The target is restriction endonuclease subunit S from Paenibacillus, possibly just one domain of it.

Target sequence: MQLEQCASVTQGAFLNRIQTSPSSDAARLPLYTMKEMNEWLSSEPNIVPEHSQDVFVSKDRMGLLPIAREGLVLLSLTGQRAVALRQEHVGKLIPSNFAIIEPSEVLHPDYLEWFINEHPNSKKQLRVSTQGTSISALSIQMLRTLEIILPPMDEQVKVSIVHRLLHRKNRLVQERTILERHYATQTIIKNLKEENR

Starting nanobody, numbered sequentially along the chain: QVQLQESGGGLVQAGGSLRLSCAASGSVSSIKVSGWYRQAPGKEREFVAGINSYGNTAYADSVKGRFTISRDNDTVYLQMNSLKPEDTAVYYCAASEDFYLDPDDETIYWGQGTQVTVSS

Here is the predicted structure of the unmutated complex.
């Protein structure tokens, strides 16, 4: 089944078409970034979670812009990786380096994230689609024709649960490692001060 | 490839209401934003209201609270309440394959326009 048969696929907003100077007629919007996507995909915790970039847009048509919400799946057109959006992403403007995928009721967002990122069939299709270009960037049309292996919803949910559990486990392991290094460093500093008395 | 047909314009007294309709046909699955522009005599075309494929809406400040845009399948509606003489204009249905509904974008589709006249 092709992706366009079970989802809507559109491109995010081109910032050069929508940015304006700060003014009383402009609104400030947080931007969803590649940095944020990469932090999620790498499972690396960010000690200070932050949005590195806001943009100003005209208030009169701001409501029409592609704003992140739960249920969407973003795909980096250059990185060929996907993230199912969660509550923490809501309200961020989605720029044009991302494809915005809205799954229909037969396609689970977390299953799609897993399928795009992990399934060998998906990886093969994406690699073949960019073969022979000087820029390894996907097009929206190539994504629309991506063949999706679509099991029944209860199977998709099972895959989704395992995928989320593995991601949470990896994140906790990385958090523990950071805390252990911090504690060790503070203990060493304390011992050095006592020794120099 | 997309055709837009407006209806519902006419003459109304100040304080009255009108409902405009815009039916889209053809390759309608590519439309991301639909909406309305208006042009009064001697003025530039101005944005009135829009609705995107997710159901999100935007309104010009001059019509907020009085106009409501909505969509049912391939038909977009503009409910215009508490009409004022300054709302008199030709109203154009517009549709775009991107999120900007920019009148200078060659990818925008236009209807033929419908006259709305508000008498005092």
């Amino acid at each position: 089944m092709q992706l366009e048969q079970c989802a809507s696929v559109t491109q995010g907003a081109f910032l050069n078409r929508i940015q304006t100077s700060p003014s009383s007629d402009a609104a400030r919007l947080p931007l969803y970034t590649m940095k944020e996507m990469n932090e999620w995909l790498s499972s690396e915790p960010n000690i200070v979670p932050e949005h590195s970039q806001d943009v100003f847009v005209s208030k009169d048509r701001m409501g029409l812009l592609p704003i992140a919400r739960e249920g969407l799946v973003l795909l980096s057109l250059t990185g060929q990786r996907a993230v199912a959006l969660r509550q923490e992403h809501v309200g961020k403007l989605i720029p044009s380096n991302f494809a915005i995928i809205e799954p229909s009721e037969v396609l689970h967002p977390d299953y799609l994230e897993w399928f795009i990122n992990e399934h060998p069939n998906s990886k093969k299709q994406l690699r073949v689609s960019t073969q022979g270009t000087s820029i390894s960037a996907l097009s929206i049309q190539m994504l629309r024709t991506l063949e999706i292996i679509l099991p029944p919803m209860d199977e998709q949910v099972k895959v989704s649960i395992v995928h989320r559990l593995l991601h949470r486990k990896n994140r906790l392991v990385q958090e523990r490692t950071i805390l252990e290094r911090h504690y060790a460093t503070q203990t060493i500093i304390k011992n050095l001060k006592e020794e120099n008395r | 490839q997309v055709q837009l047909q407006e209806s519902g314009g006419g003459l109304v007294q100040a304080g009255g209401s009108l409902r405009l309709s815009c039916a889209a046909s053809g390759s309608v699955s590519s439309i991301k934003v639909s909406g309305w522009y208006r042009q009064a005599p001697g003025k530039e075309r101005e944005f009135v209201a829009g609705i995107n494929s997710y159901g999100n809406t935007a309104y010009a400040d001059s019509v907020k609270g009085r106009f409501t845009i909505s969509r049912d399948n391939d038909t977009v509606y503009l409910q215009m309440n508490s009409l004022k003489p300054e709302d008199t204009a030709v109203y154009y249905c517009a549709a775009s394959e991107d999120f900007y509904l920019d009148p200078d974008d060659e990818t925008i589709y236009w209807g033929q326009g419908t006259q709305v006249t508000v008498s005092s």

The structures and binding effects here are model predictions, so experiments might show something different.

## Trial 1: position 99

True or false: changing the binder's phenylalanine 99 to aspartate would boost its predicted affinity for the target.

False; predicted affinity goes down. Phe99, in CDR3, packs against the target's Pro66, whereas the aspartate variant has no reliable pose. A small, charged side chain is probably a poor substitute for an aromatic face against proline's nonpolar ring. The starting design remains the incumbent, the best so far and the basis for the next edit.

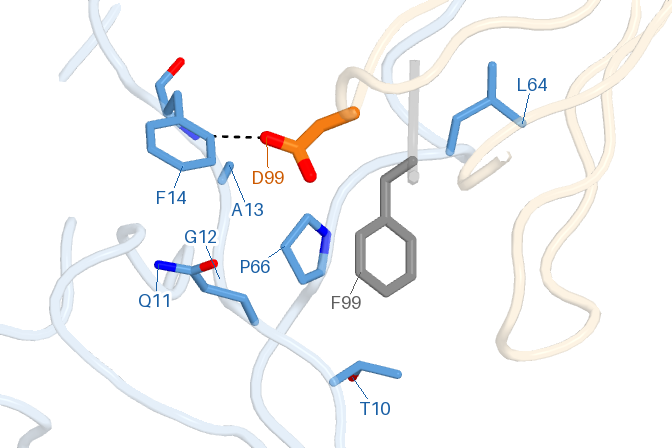
Phenylalanine 99 to aspartate near the target's Gly12, Ala13 and Pro66, with the old side chain gray, the new one orange and target residues blue. Throughout, dashed lines are the polar contacts of just the one model drawn; the description keeps to bonds found in a majority of the models.

## Trial 2: position 50

Does changing glycine 50 to phenylalanine bring about stronger predicted binding than the incumbent's?

No, predicted binding weakens. Gly50, in CDR2, only grazes the target's Leu64. A ring might seem a good partner for leucine, but the variant cannot be placed with confidence, suggesting there is no room for one. Glycine stays.

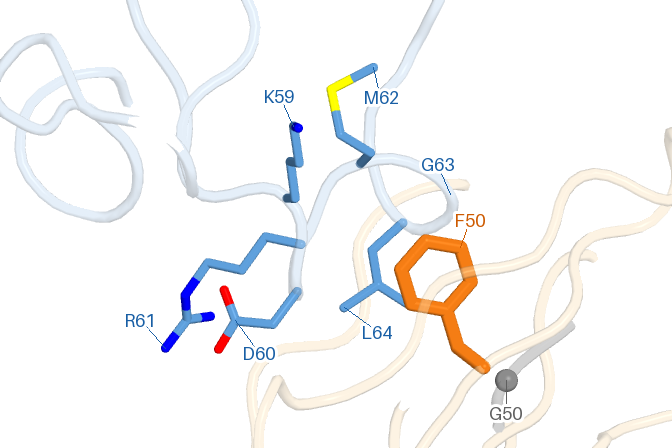
Glycine 50 to phenylalanine, with the target's Arg61, Gly63 and Leu64.

## Trial 3: position 105

Would changing aspartate 105 to glycine tighten or loosen the modelled grip on the target?

Loosen it. Asp105, in CDR3, forms a salt bridge with the target's Arg17. Glycine removes the charge and makes the loop more flexible, and either could explain why no dependable pose emerges. The incumbent keeps its aspartate.

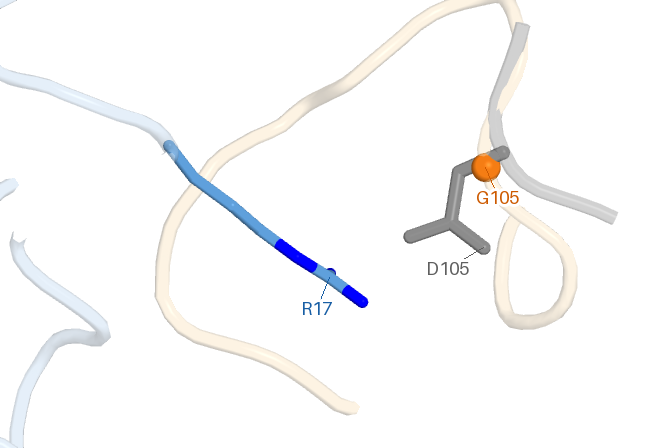
Aspartate 105 to glycine, laid onto the earlier design's pose beside the target's Arg17.

## Trial 4: position 99

For predicted binding, is changing phenylalanine 99 to glycine an upgrade or a downgrade?

A downgrade. The ring that rests on the target's Pro66 is gone, and the pose becomes uncertain. Since both glycine and aspartate do worse, the likely problem is the missing nonpolar surface, beyond any effect of charge. Phe99 is retained.

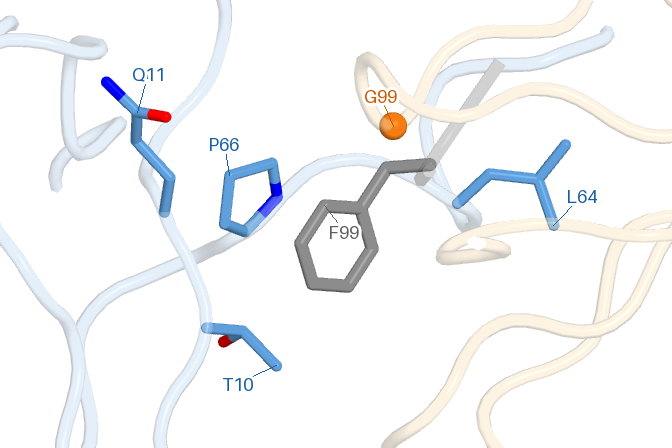
Phenylalanine 99 to glycine, with the target's Thr10, Gln11, Leu64 and Pro66.

## Trial 5: position 32

True or false: changing lysine 32 to tyrosine would raise the computed affinity.

False; computed affinity stays about level. Lys32, in CDR1, lies against the target's Thr10. Tyrosine keeps that contact, packs against Gln11 as well and hydrogen-bonds to its backbone. The added contacts bring no clear benefit, so the incumbent stands.

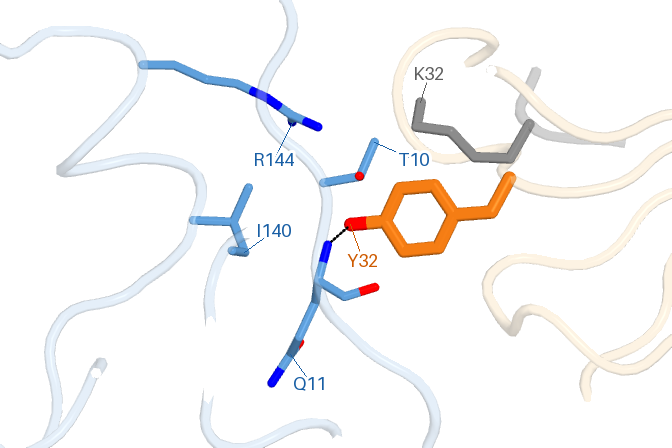
Lysine 32 to tyrosine, with the target's Thr10 and Gln11.

## Trial 6: position 100

Does changing tyrosine 100 to glycine lead to stronger modelled binding?

Yes, stronger binding is predicted. Tyr100, in CDR3, packs against the target's Ala13, Arg17 and Ile18 and hydrogen-bonds to the backbone of Phe14. Glycine merely brushes Arg17 and Ile18, and the binder's Leu101 loses its backbone hydrogen bond to the target's Arg61.

Elsewhere, the binder's Phe47, Tyr54 and Ala58 gain packing with the target's Asp60, Thr10 and Gly63, respectively. Removing the bulky ring may let the rest of the binder settle more favorably. The Gly100 variant becomes the incumbent.

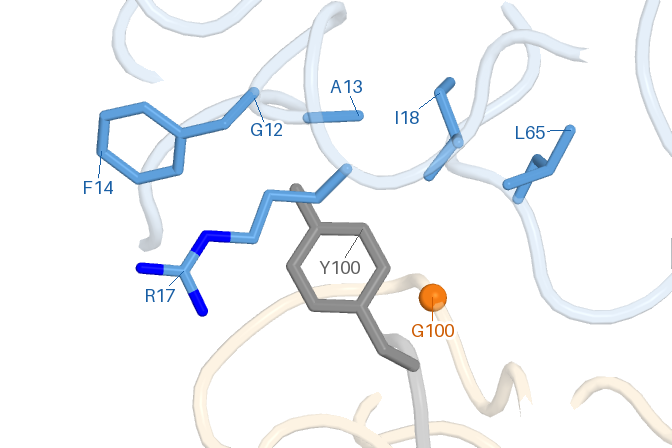
Tyrosine 100 to glycine, with the target's Ala13, Phe14, Arg17 and Ile18.

## Trial 7: position 52

Would changing asparagine 52 to aspartate tighten or loosen the predicted hold?

Loosen it greatly. Asn52, in CDR2, packs against the target's Leu64 and hydrogen-bonds to its backbone. Aspartate is similar in shape, but it carries a charge and lacks the amide's hydrogen-bond donor. That mismatch may be why the variant finds no convincing pose. Asparagine stays.

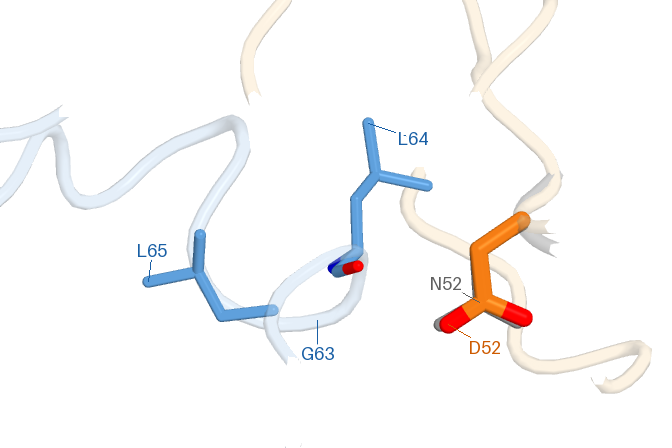
Asparagine 52 to aspartate, laid onto the earlier design's pose by the target's Gly63, Leu64 and Leu65.

## Trial 8: position 101

Is the leucine 101 to valine variant an upgrade or a downgrade in computed binding?

A downgrade. Leu101, in CDR3, makes only glancing contact with the target's Arg61, and valine is similarly light on Arg17 and Arg61. These contacts do not explain the decline, though valine's branching near the backbone might disturb the loop. The edit is dropped.

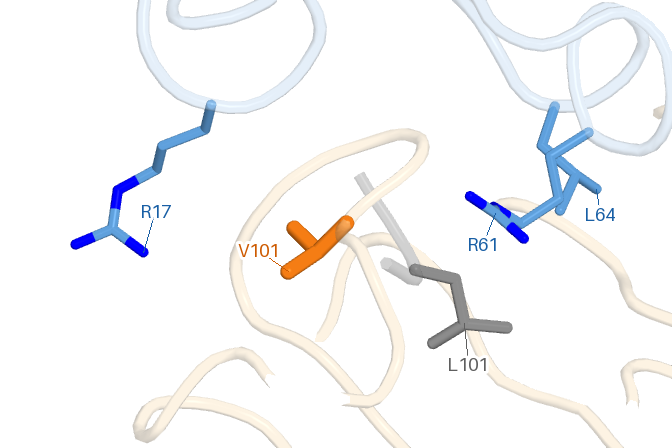
Leucine 101 to valine, with the target's Arg17, Arg61 and Leu64.

## Trial 9: position 32

True or false: changing lysine 32 to asparagine would improve predicted affinity.

False; the prediction is about the same. In this incumbent, Lys32 just skims the target's Gln11. Asparagine skims Thr10 instead, while the binder's Tyr54 loses its packing there. With lysine, tyrosine and asparagine performing alike, this position appears tolerant. Lysine remains.

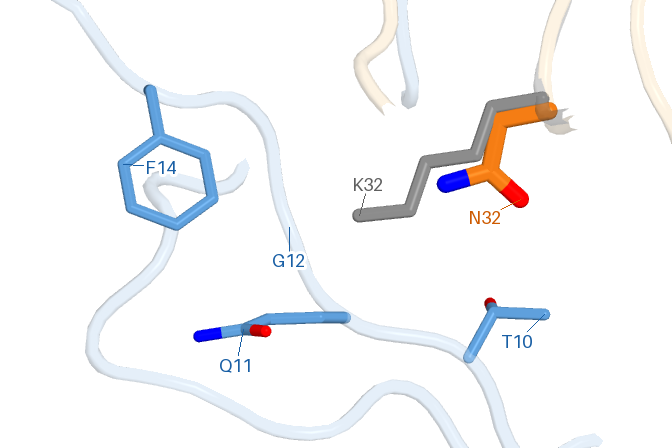
Lysine 32 to asparagine, with the target's Thr10 and Gln11.

## Trial 10: position 50

Does changing glycine 50 to tyrosine strengthen binding in the model?

No, modelled binding weakens sharply. Glycine's faint contact with the target's Leu64 gives way to a complex with no trustworthy pose. As with phenylalanine, the ring probably crowds the space where Leu64 sits. The incumbent is unchanged.

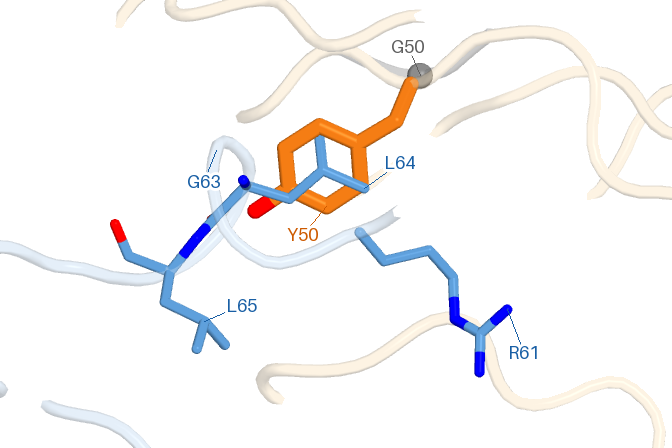
Glycine 50 to tyrosine, laid onto the earlier design's pose near the target's Arg61, Gly63 and Leu64.

## Trial 11: position 99

Would changing phenylalanine 99 to tryptophan tighten or loosen the expected grip?

Tighten it. Phe99 now packs against the target's Gly12, Ala13 and Pro66. Tryptophan keeps all of these and adds a hydrogen bond to the backbone of Gln11, although the binder's Tyr54 loses packing with the target's Thr10 and Ile100. A broad ring that can also donate a hydrogen bond seems to suit this patch, consistent with the declines for aspartate and glycine. Trp99 joins Gly100 in the new incumbent.

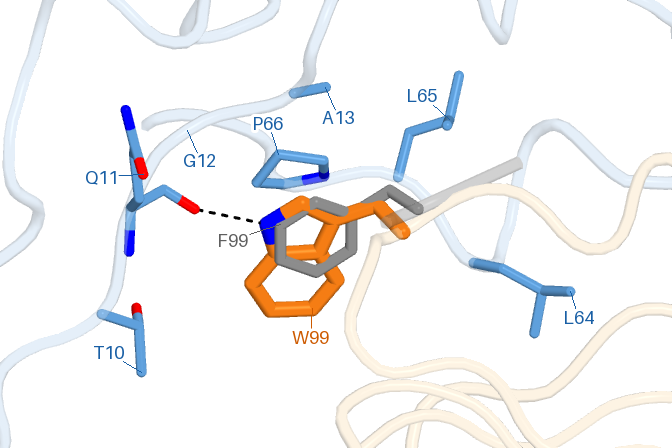
Phenylalanine 99 to tryptophan, with the target's Gln11, Gly12, Ala13 and Pro66.

## Trial 12: position 50

For predicted binding, is changing glycine 50 to aspartate an upgrade or a downgrade?

A large downgrade. Where glycine lightly meets the target's Leu64, aspartate leaves the pose unresolved. Burying a charge beside leucine would be costly, but the uncharged rings also do worse, so lack of space is the likelier common cause. Gly50 is kept.

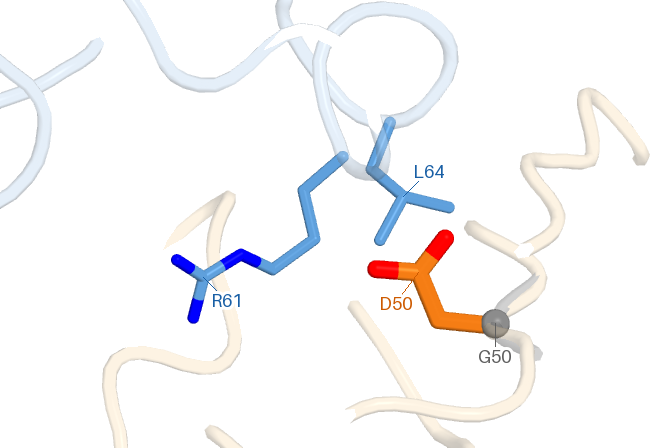
Glycine 50 to aspartate, laid onto the earlier design's pose beside the target's Arg61 and Leu64.

## Trial 13: position 54

True or false: changing tyrosine 54 to phenylalanine would increase modelled affinity.

True, modelled affinity goes up. Tyr54, in CDR2, hydrogen-bonds to the target's Thr10. Phenylalanine gives up that bond and packs against Thr10, Pro66 and Ile100. The binder's Trp99 also gains packing with the target's Thr10 and Leu65, while the binder's Ala58 loses its contact with Arg61. Without the hydroxyl, the ring probably fits this largely nonpolar surface better. Phe54 is carried forward in the new incumbent.

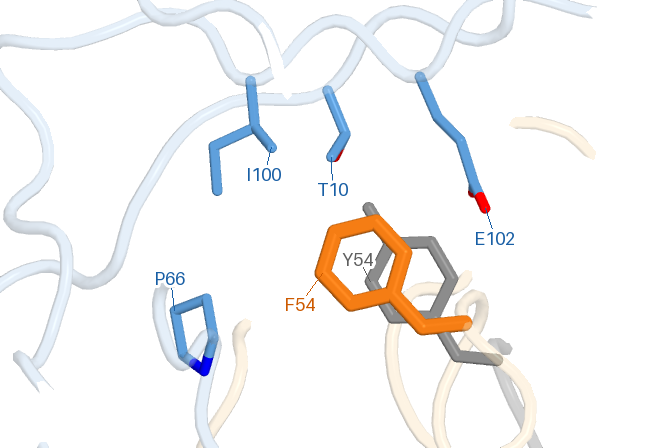
Tyrosine 54 to phenylalanine, with the target's Thr10, Pro66, Ile100 and Glu102.

## Trial 14: position 102

Does changing aspartate 102 to tyrosine give stronger computed binding than the incumbent's?

No; computed binding roughly matches it. Asp102, in CDR3, hardly reaches the target's Arg61, while tyrosine packs against both Ile18 and Arg61. However, the binder's Phe54, Asp98 and Trp99 lose packing with the target's Thr10, Arg17 and Gly12, respectively. Gains and losses may cancel, and aspartate stays.

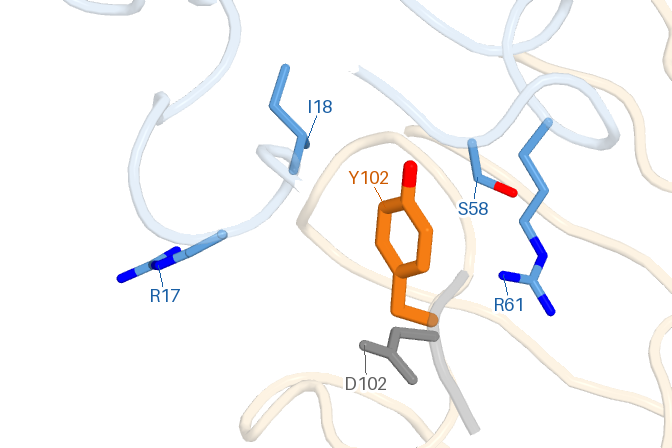
Aspartate 102 to tyrosine, with the target's Arg17, Ile18 and Arg61.

## Trial 15: position 53

Would changing serine 53 to lysine tighten or loosen the predicted grip?

Neither, likely. Ser53, in CDR2, has no lasting contact with the target. The longer lysine reaches the target's Thr10, but the binder's Lys32 loses packing with Gln11, and its Phe54 with Pro66. This looks like an even trade, and the edit is not adopted.

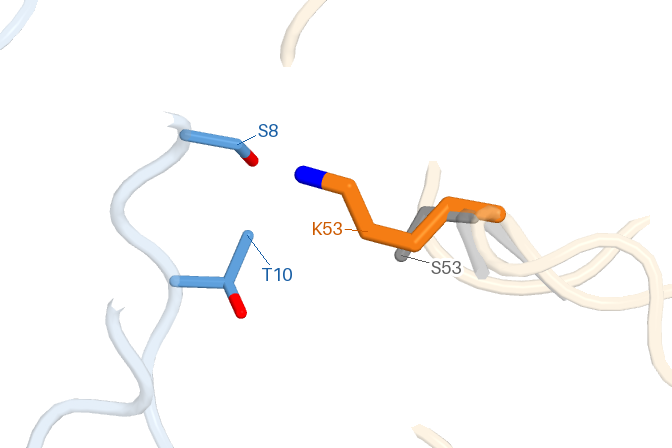
Serine 53 to lysine, with the target's Ser8 and Thr10.

## Trial 16: position 52

In modelled binding, is the asparagine 52 to threonine variant an upgrade or a downgrade?

A downgrade. Threonine still packs against the target's Leu64 but lacks asparagine's hydrogen bond to its backbone. The binder's Gly100 gains a backbone-to-backbone hydrogen bond with Leu64, while its Lys32, Asp98 and Trp99 lose packing with the target's Gln11, Arg17 and Gly12, respectively. Together with the aspartate result, this suggests that the amide itself matters. Asn52 remains.

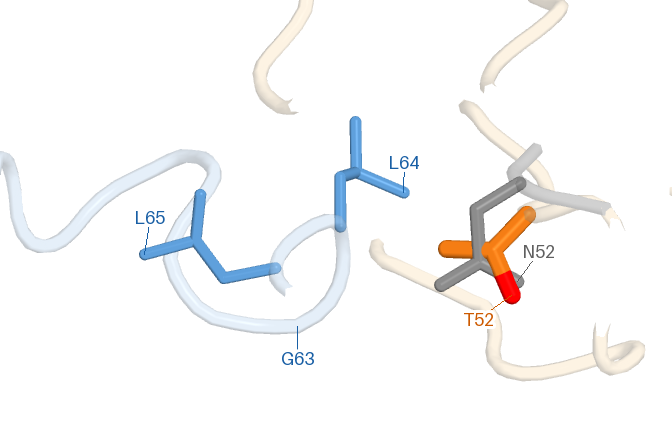
Asparagine 52 to threonine, with the target's Gly63, Leu64 and Leu65.

## Trial 17: position 106

True or false: changing glutamate 106 to proline would boost the expected affinity.

False; expected affinity holds about steady. Neither residue at this CDR3 position makes sustained contact with the target, and the binder's Lys32 loses its packing with the target's Gln11 at no evident cost. The loop seems to tolerate proline's rigidity without benefiting, so the incumbent stands.

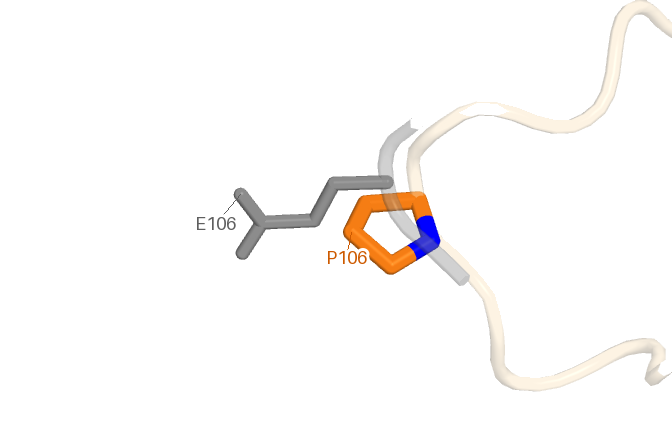
Glutamate 106 to proline, with no target residue close enough to be drawn.

## Trial 18: position 52

Does changing asparagine 52 to tyrosine produce stronger predicted binding?

No, predicted binding is far weaker. Asparagine both packs and hydrogen-bonds at the target's Leu64, whereas the tyrosine variant has no credible pose. Like aspartate and threonine, tyrosine lacks the amide, and its bulk may add crowding. The edit is set aside.

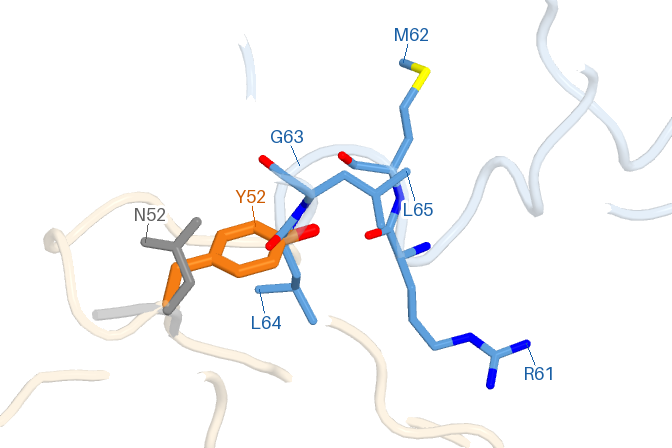
Asparagine 52 to tyrosine, laid onto the earlier design's pose near the target's Gly63, Leu64 and Leu65.

## What does this target want from a binder?

The best design overall combines tyrosine 100 to glycine, phenylalanine 99 to tryptophan and tyrosine 54 to phenylalanine. It is predicted to bind far better than the starting design, with a confidently modelled interface.

Final sequence: QVQLQESGGGLVQAGGSLRLSCAASGSVSSIKVSGWYRQAPGKEREFVAGINSFGNTAYADSVKGRFTISRDNDTVYLQMNSLKPEDTAVYYCAASEDWGLDPDDETIYWGQGTQVTVSS

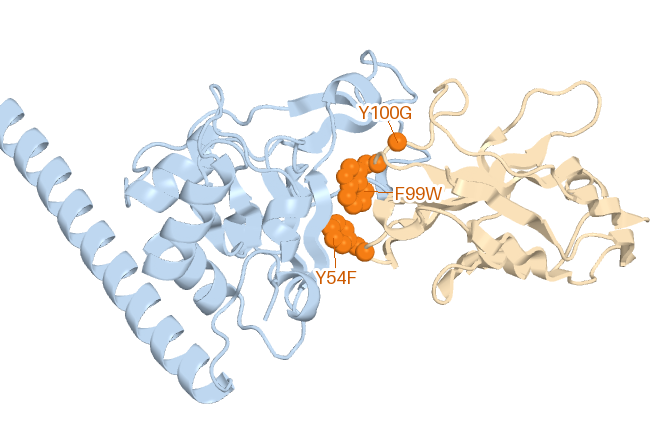
The final complex, with the target pale blue, the binder pale orange and side chains that differ from the start as orange spheres.

The predictions favor aromatic side chains around the target's Pro66. The binder's Trp99 covers Thr10, Gly12, Ala13, Leu65 and Pro66 and hydrogen-bonds to the backbone of Gln11, while its Phe54 lies against the target's Thr10, Pro66 and Ile100. At binder position 100, glycine is preferred to tyrosine despite making less contact.

Around the target's Leu64, they favor a close fit, with glycine at binder position 50 and asparagine at 52. The binder's Val33, Phe47 and Ala58 also pack against this leucine, its Tyr37 hydrogen-bonds to the target's Arg61, and its Asp98 forms a salt bridge with the target's Arg17. None of those residues is edited, so their importance is inferred from contacts alone.

The predictions argue against small or charged replacements at binder position 99, added bulk or charge at 50, loss of the amide at 52, and valine at 101. They also favor aspartate over glycine at 105, although its starting salt bridge is not among the final contacts. The edits tried at 32, 53, 102 and 106 make little predicted difference, even when they add contacts.